# A helical minibinder and its interface with a phage head-tail adapter protein

The starting design was a 78-residue minibinder that laid two helices against its target, a phage head-tail adapter protein. All structures and effects described here came from comparing computational predictions, and none was measured.

Target sequence: MWNHEITLIAKKITGKDKLKQNITEEVKTVLLCRKKSITRSEFYQANQSGIRPSLVVDIRNFEYDNQELAEFEGERYRILKTYPVDLETLELTMTEKLS

Starting design: DLARVQAEFEEIDGIYTYHAQRLYNAEQRAEAARRRGHHREAARAERRIRRLERILEALKPPLRRLRKRIIPLRRASQ

This is the structural model for those sequences.
Amino acid sequence: MWNHEITLIAKKITGKDKLKQNITEEVKTVLLCRKKSITRSEFYQANQSGIRPSLVVDIRNFEYDNQELAEFEGERYRILKTYPVDLETLELTMTEKLS
Amino acid sequence: DLARVQAEFEEIDGIYTYHAQRLYNAEQRAEAARRRGHHREAARAERRIRRLERILEALKPPLRRLRKRIIPLRRASQ
């Protein structure tokens, strides 16, 4: 069941300010998702790499547009990897974004 | 109402899943037939692939529209 919502976030450069620094804006897309348990294999791989996943969801693959950030239940996440679990479903593995 | 819109979304999503599985099967048949030199069988499977791709593309806009209706309805029901 697609019982949860996730916001995927892209950052777009929209211009420069008076100091020639990039102006960025967040483009947000709210999708339906399924929350998944972190697998034993993912847990062990993360412990070896030092980056621990804290959220795994499924979305429909055609909804994904290469975003690198997400928001779920009020918290920010960085998308670590995507994995096509079947022909129509993409798994997003994410870690909580600190700061 | 939310229950009705959510049921409609899940019905169409199920149809999408059904045709996606058929697409996978047709792709496997086309590949196997090409490997064996069975060109008529491969051509039939390739025509089925194109038809299934059109069906799946036609299902994406209604799924997107229903998703956009579900989210505000869930928020209004809280």

On the binder's first helix, Phe9 and Asp13 reached the target's Trp2, Leu32 and Arg60, while Tyr16, Ala20 and Tyr24 covered the target's Phe62 and the loop bearing Leu87 and Glu88. The second helix ran from the target's helical Phe62 and Glu63 across the strands carrying Val30 to Leu32 and Asn3 to Glu5. Each mutant below made one change to the running best binder.

## From Arg60 to the strands and loop

The first mutation, Asp13Ser, removed a side chain that hydrogen-bonded to the target's Trp2 and formed a salt bridge with its Arg60. The prediction was a probable improvement, and the mutant became the running best. Serine only grazed the target's Arg60, Phe62 and Glu88, but binder Glu10 took up the salt bridge, and binder Phe9 moved from the target's Trp2 and Leu32 onto Arg60 and Phe62. The gain may have come from this resettling of the helix.

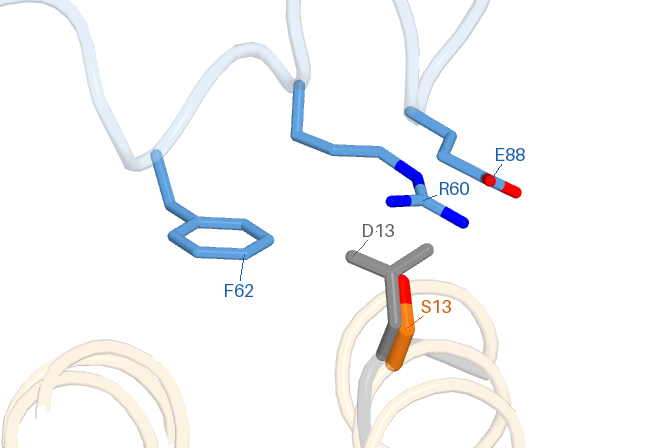
Asp13Ser, with the old binder laid onto the new pose, the old side chain in gray, the new one in orange and target residues Arg60, Phe62 and Glu88 in blue. Only one of the repeated predictions is pictured each time, with dashes for its possible hydrogen bonds; some don't hold up in repeat predictions, and the text doesn't count them.

Arg75Met, near the end of the second helix, replaced an arginine that was paired with the target's Glu5. Put simply, the binder was predicted to hold the target far less tightly. The mutant could not be placed reliably, so its contacts were unknown. Methionine is long but uncharged, which suggested that the positive charge mattered here.

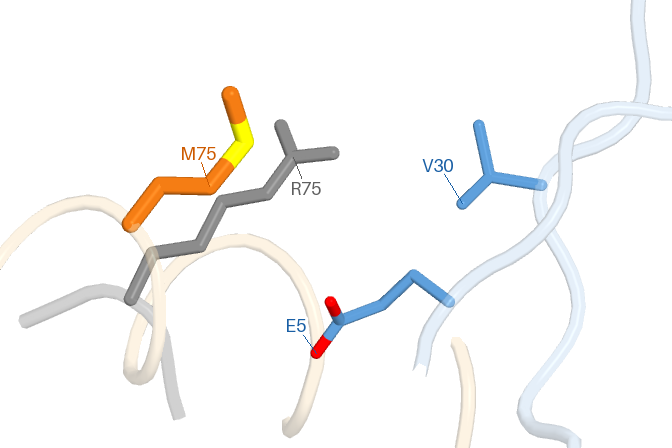
Arg75Met with target residues Glu5 and Val30.

Thr17Leu changed a residue that, in the running best, hydrogen-bonded to the target's Glu88. The mutation was expected to raise affinity and was carried forward alongside Ser13. Leucine lay against both Leu87 and Glu88 of the target, and covering this loop with a nonpolar side chain was probably worth more than a hydrogen bond for which water could compete.

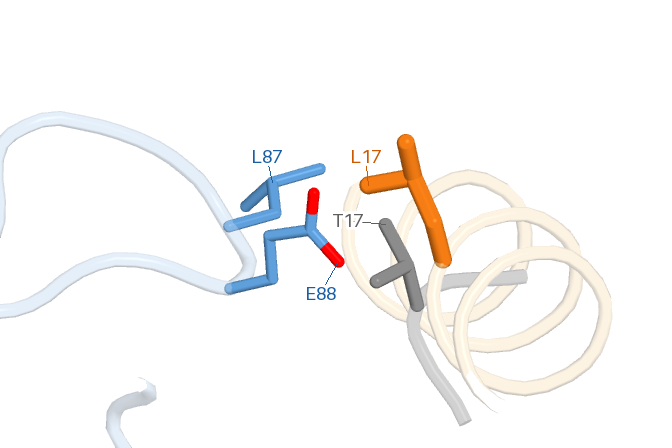
Thr17Leu beside the target's Leu87 and Glu88.

One turn further along, Ala20Val enlarged a residue that just brushed the target's Leu87. This mutant was predicted to associate less readily than the running best. Valine made fuller contact with Leu87, but hydrogen bonds were lost from binder Ser13 to target Arg60 and from binder Arg64 to the backbone of target Phe62. The branched side chain may have nudged the binder out of position.

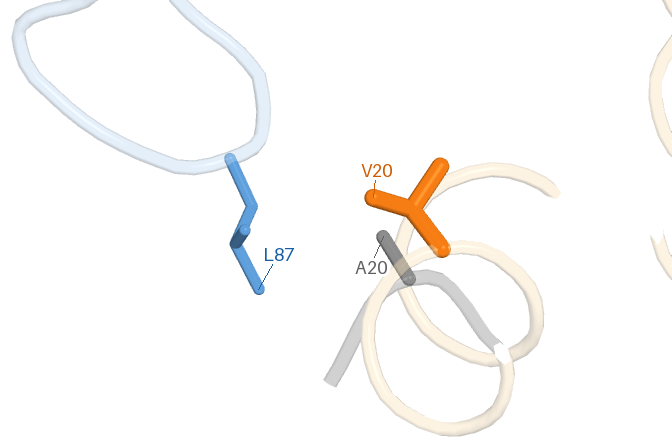
Ala20Val with the target's Leu87.

Gln21Arg placed a positive charge where glutamine rested on the target's Leu87. The modelled interface became neither stronger nor weaker, and Gln21 was retained. Arginine rested on the same leucine and found no salt bridge, so the two side chains apparently did similar work.

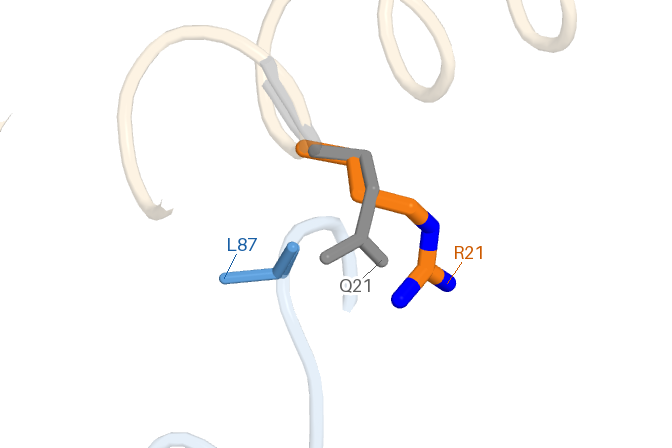
Gln21Arg with the target's Leu87.

On the second helix, Ile71Leu exchanged one isomer for another at a position in contact with the target's Glu5, Val30 and Leu32. The computed verdict was strongly detrimental. Leucine touched the same residues, so the contacts did not explain the loss. The strand surface may have suited the particular shape of isoleucine, which branches closer to the backbone.

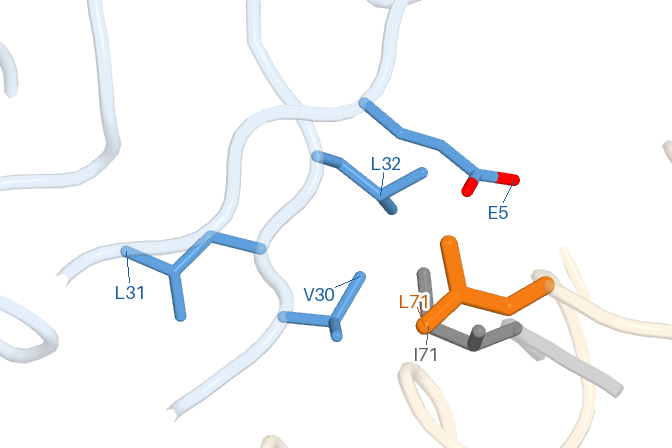
Ile71Leu with target residues Glu5, Val30, Leu31 and Leu32.

Leu17Glu put an acid in place of the leucine that covered the target's Leu87 and Glu88. The prediction was a probable impairment, and a large one. Glutamate lost that packing and brought its negative charge close to Glu88, while binder Arg64 and Arg74 also gave up contacts. Repulsion and the loss of nonpolar cover probably both contributed, in keeping with the earlier preference for leucine over threonine.

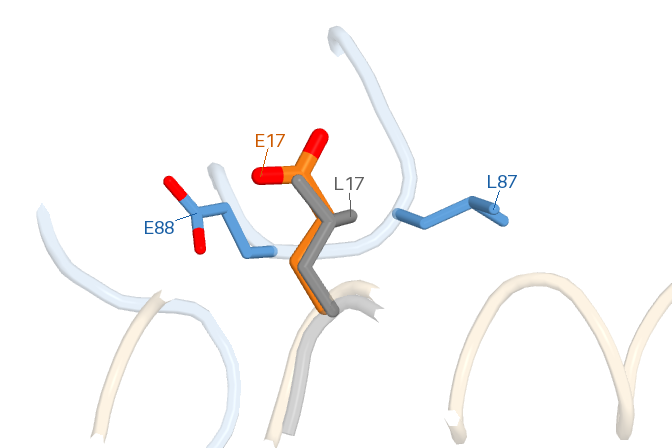
Leu17Glu beside the target's Leu87 and Glu88.

## Around Phe62 and Glu63

Lys60His altered a binder residue that lay against the target's Phe62. In short, the mutant was predicted to stick less tightly. Histidine still met the ring, and binder Tyr16 and Arg64 gained packing, although binder Arg74 left the target's Leu32. These mixed changes offered no clear cause, but the flexible hydrocarbon stem of lysine may have fitted the ring better than a short, rigid imidazole.

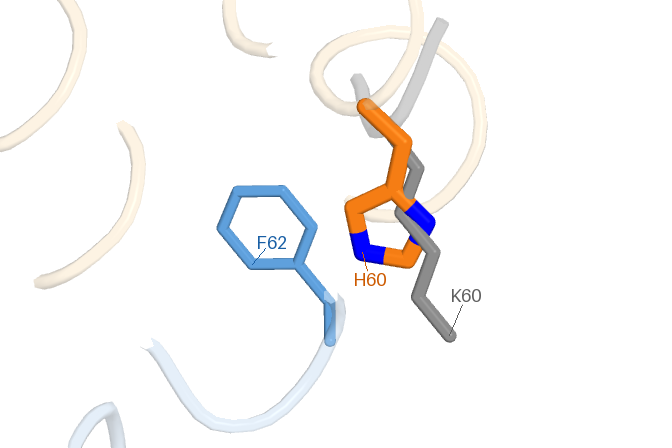
Lys60His with the target's Phe62.

Glu10Arg reversed the charge of the residue that now formed a salt bridge with the target's Arg60. The mutation was expected to leave affinity essentially intact, and it was not adopted. Arginine made no lasting contact with the target. The bridge from position 10 therefore seemed to contribute little, as is common for ion pairs exposed to water.

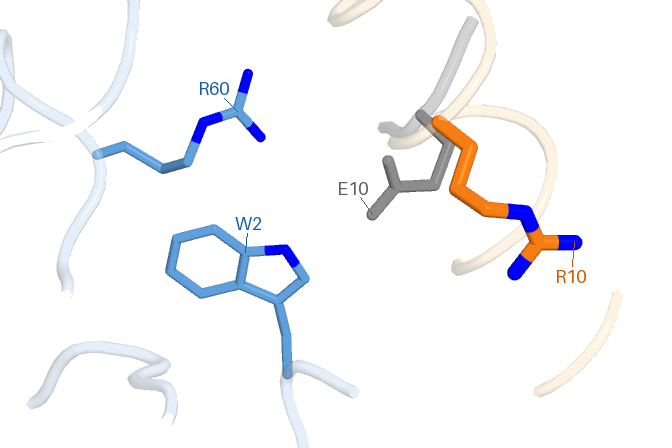
Glu10Arg with target residues Trp2 and Arg60.

Arg67Glu reversed a charge on the second helix, where arginine hydrogen-bonded to the backbone of target Val30, lay against Leu31 and paired with Glu63. The mutant was predicted to associate far less readily than the running best. Glutamate contacted the target's Leu31 and Leu32 and hydrogen-bonded to the Leu32 backbone, but it sat close to Glu63. Turning an attraction into a repulsion probably outweighed the new contacts.

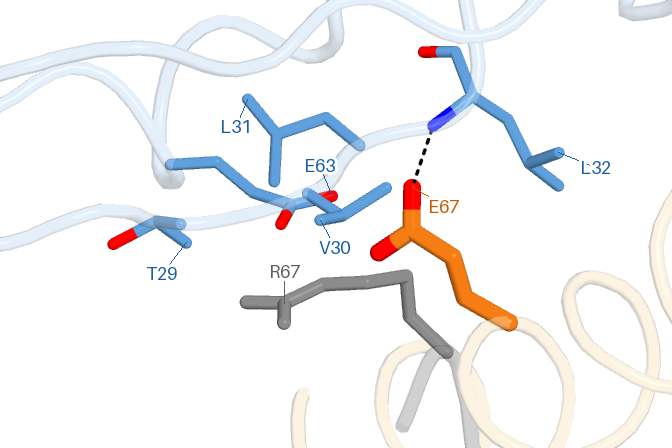
Arg67Glu with target residues Thr29 to Leu32 and Glu63.

Arg67Trp offered a large aromatic ring in place of the same links to the target's Val30, Leu31 and Glu63. The modelled interface became much weaker. No dependable arrangement of the complex emerged, but tryptophan could not have kept the salt bridge, and its bulk may have been hard to accommodate.

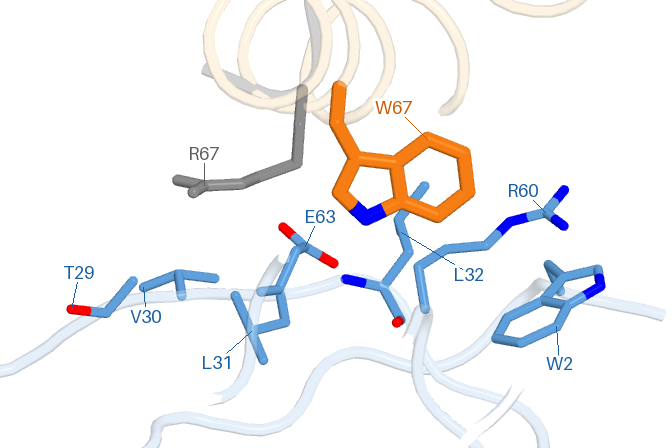
Arg67Trp with target residues Trp2, Thr29 to Leu32, Arg60 and Glu63.

Arg67Tyr replaced that arginine with a smaller ring bearing a hydroxyl group. The computed effect was severely detrimental, and the binder's position was again uncertain. Taken together, the substitutions at 67 suggested that the site favored a long, positive side chain able to reach both the target's strand backbone and its Glu63.

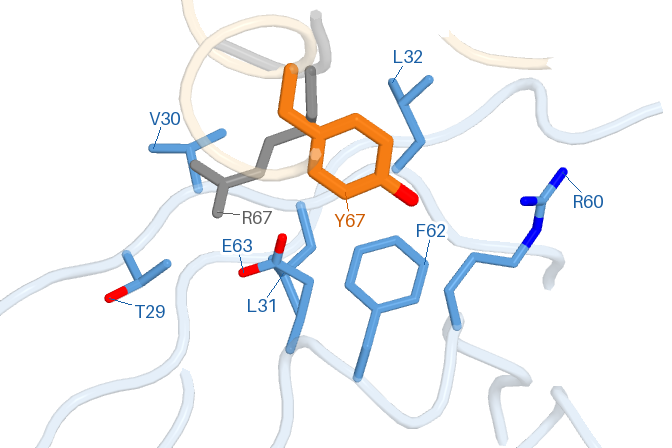
Arg67Tyr with target residues Thr29 to Leu32, Arg60, Phe62 and Glu63.

## Between the Glu5 strand and Arg60

Arg74Gly removed a side chain that hydrogen-bonded to the backbone of target Asn3, paired with Glu5 and touched Leu32. The prediction was a probable impairment. Glycine made no persistent contact, and the interface shifted elsewhere, gaining some packing but losing polar links from binder Glu10 and Arg64. Besides the missing side chain, the tendency of glycine to destabilize helices may have been responsible.

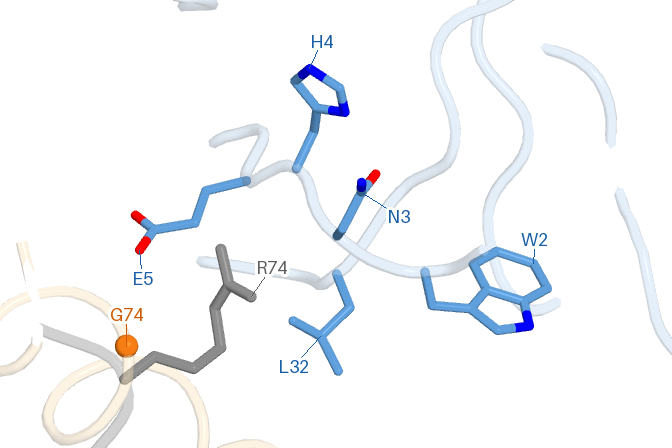
Arg74Gly with target residues Trp2 to Glu5 and Leu32.

Leu63Tyr enlarged a binder residue seated against the target's Phe62. Put plainly, the binder was predicted to grip far less tightly. Tyrosine spread across the target's Arg60, Phe62 and Glu63, while binder Phe9 and Glu10 lost hold of Arg60 and binder Arg64 lost its backbone hydrogen bond to Phe62. The larger ring probably crowded its neighbors, so touching more of the target did not amount to a better fit.

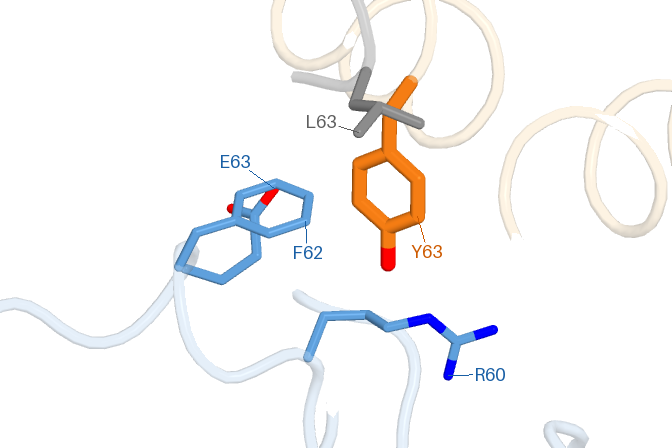
Leu63Tyr with the target's Arg60, Phe62 and Glu63.

Ile71Tyr introduced an aromatic ring where isoleucine met the target's Glu5, Val30 and Leu32. The mutation was expected to lower affinity sharply. The mutant had no well-defined placement on the target, but the result agreed with that for leucine in suggesting a site sensitive to side-chain shape.

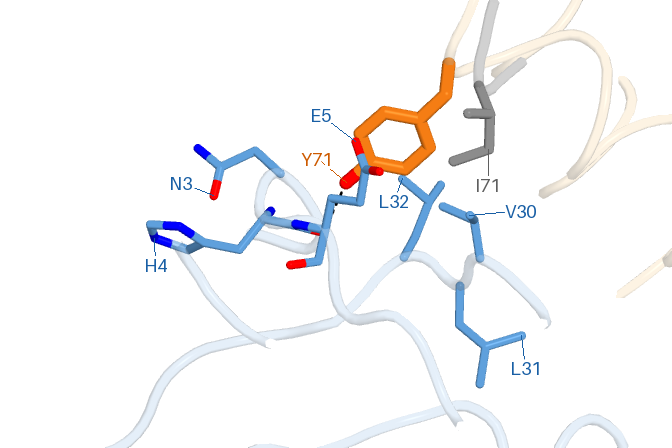
Ile71Tyr with target residues Asn3 to Glu5 and Val30 to Leu32.

Ser13Glu changed the serine that, in the running best, hydrogen-bonded to the target's Arg60. This mutant was predicted to associate far more readily, and it became the running best. Glutamate formed a salt bridge with Arg60 and lay against both that residue and the target's Glu88. The gain came despite the nearby negative charge of Glu88 and the loss of contacts from binder Glu10 and Tyr24. Since aspartate had ranked below serine, charge alone was an unlikely explanation. The extra methylene may have allowed a better approach to Arg60, although aspartate was only assessed before Leu17 was present.

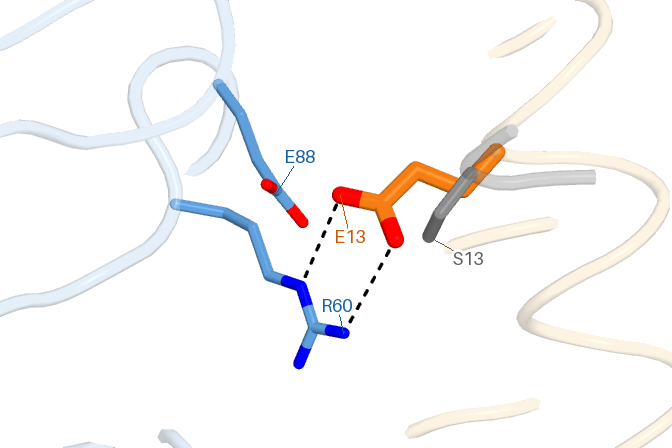
Ser13Glu with the target's Arg60 and Glu88.

Arg74Ile put a branched, nonpolar residue in place of the arginine that engaged the target's Asn3 backbone, Glu5 and Leu32. The modelled interface was about as strong as before, and Arg74 was kept. Isoleucine leaned on Asn3, while binder Arg67 gained contact with target Leu32 and binder Ile71 with target Leu31. The salt bridge at 74 thus appeared replaceable, and the earlier penalty for glycine more likely reflected lost packing or helix stability.

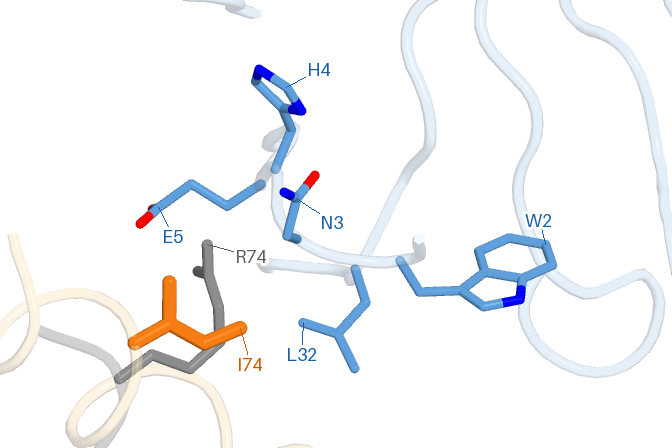
Arg74Ile with target residues Trp2 to Glu5 and Leu32.

## The interface as a whole

The best design overall was the Ser13Glu mutant, which differed from the start by Asp13Glu and Thr17Leu. It ranked far above the starting design, and its interface was predicted with confidence.

Final design: DLARVQAEFEEIEGIYLYHAQRLYNAEQRAEAARRRGHHREAARAERRIRRLERILEALKPPLRRLRKRIIPLRRASQ

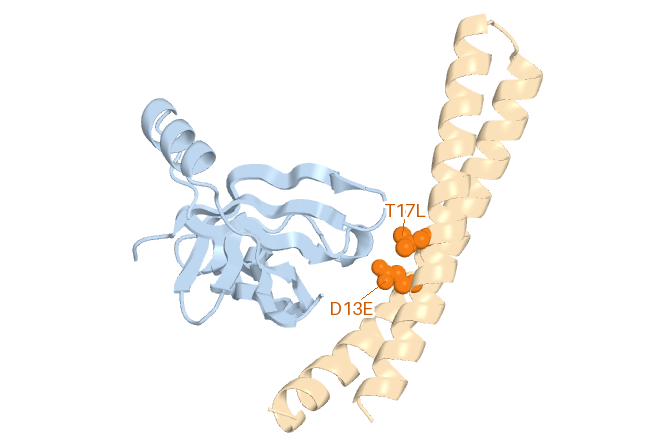
The whole final complex, with the target in pale blue, the binder in pale orange and the side chains that differ from the start as orange spheres.

On the binder's first helix, the predictions favored glutamate at 13 to reach the target's Arg60, leucine at 17 to cover its Leu87 and Glu88, and a small alanine at 20. On the second helix, they favored lysine at 60 and leucine at 63 against the target's Phe62, isoleucine at 71 over its Val30 and Leu32, and arginines at 67 and 75 to pair with its Glu63 and Glu5. Binder Phe9, Tyr16, Arg64 and Ile70 also lay in the interface but were never varied.

Binder positions 10 and 21 tolerated arginine, and 74 tolerated isoleucine but not glycine. The changes that the predictions most disfavored were acids at 17 or 67, the aromatic rings tried at 63, 67 and 71, methionine in place of the charge at 75, and even the conservative exchange of isoleucine for leucine at 71.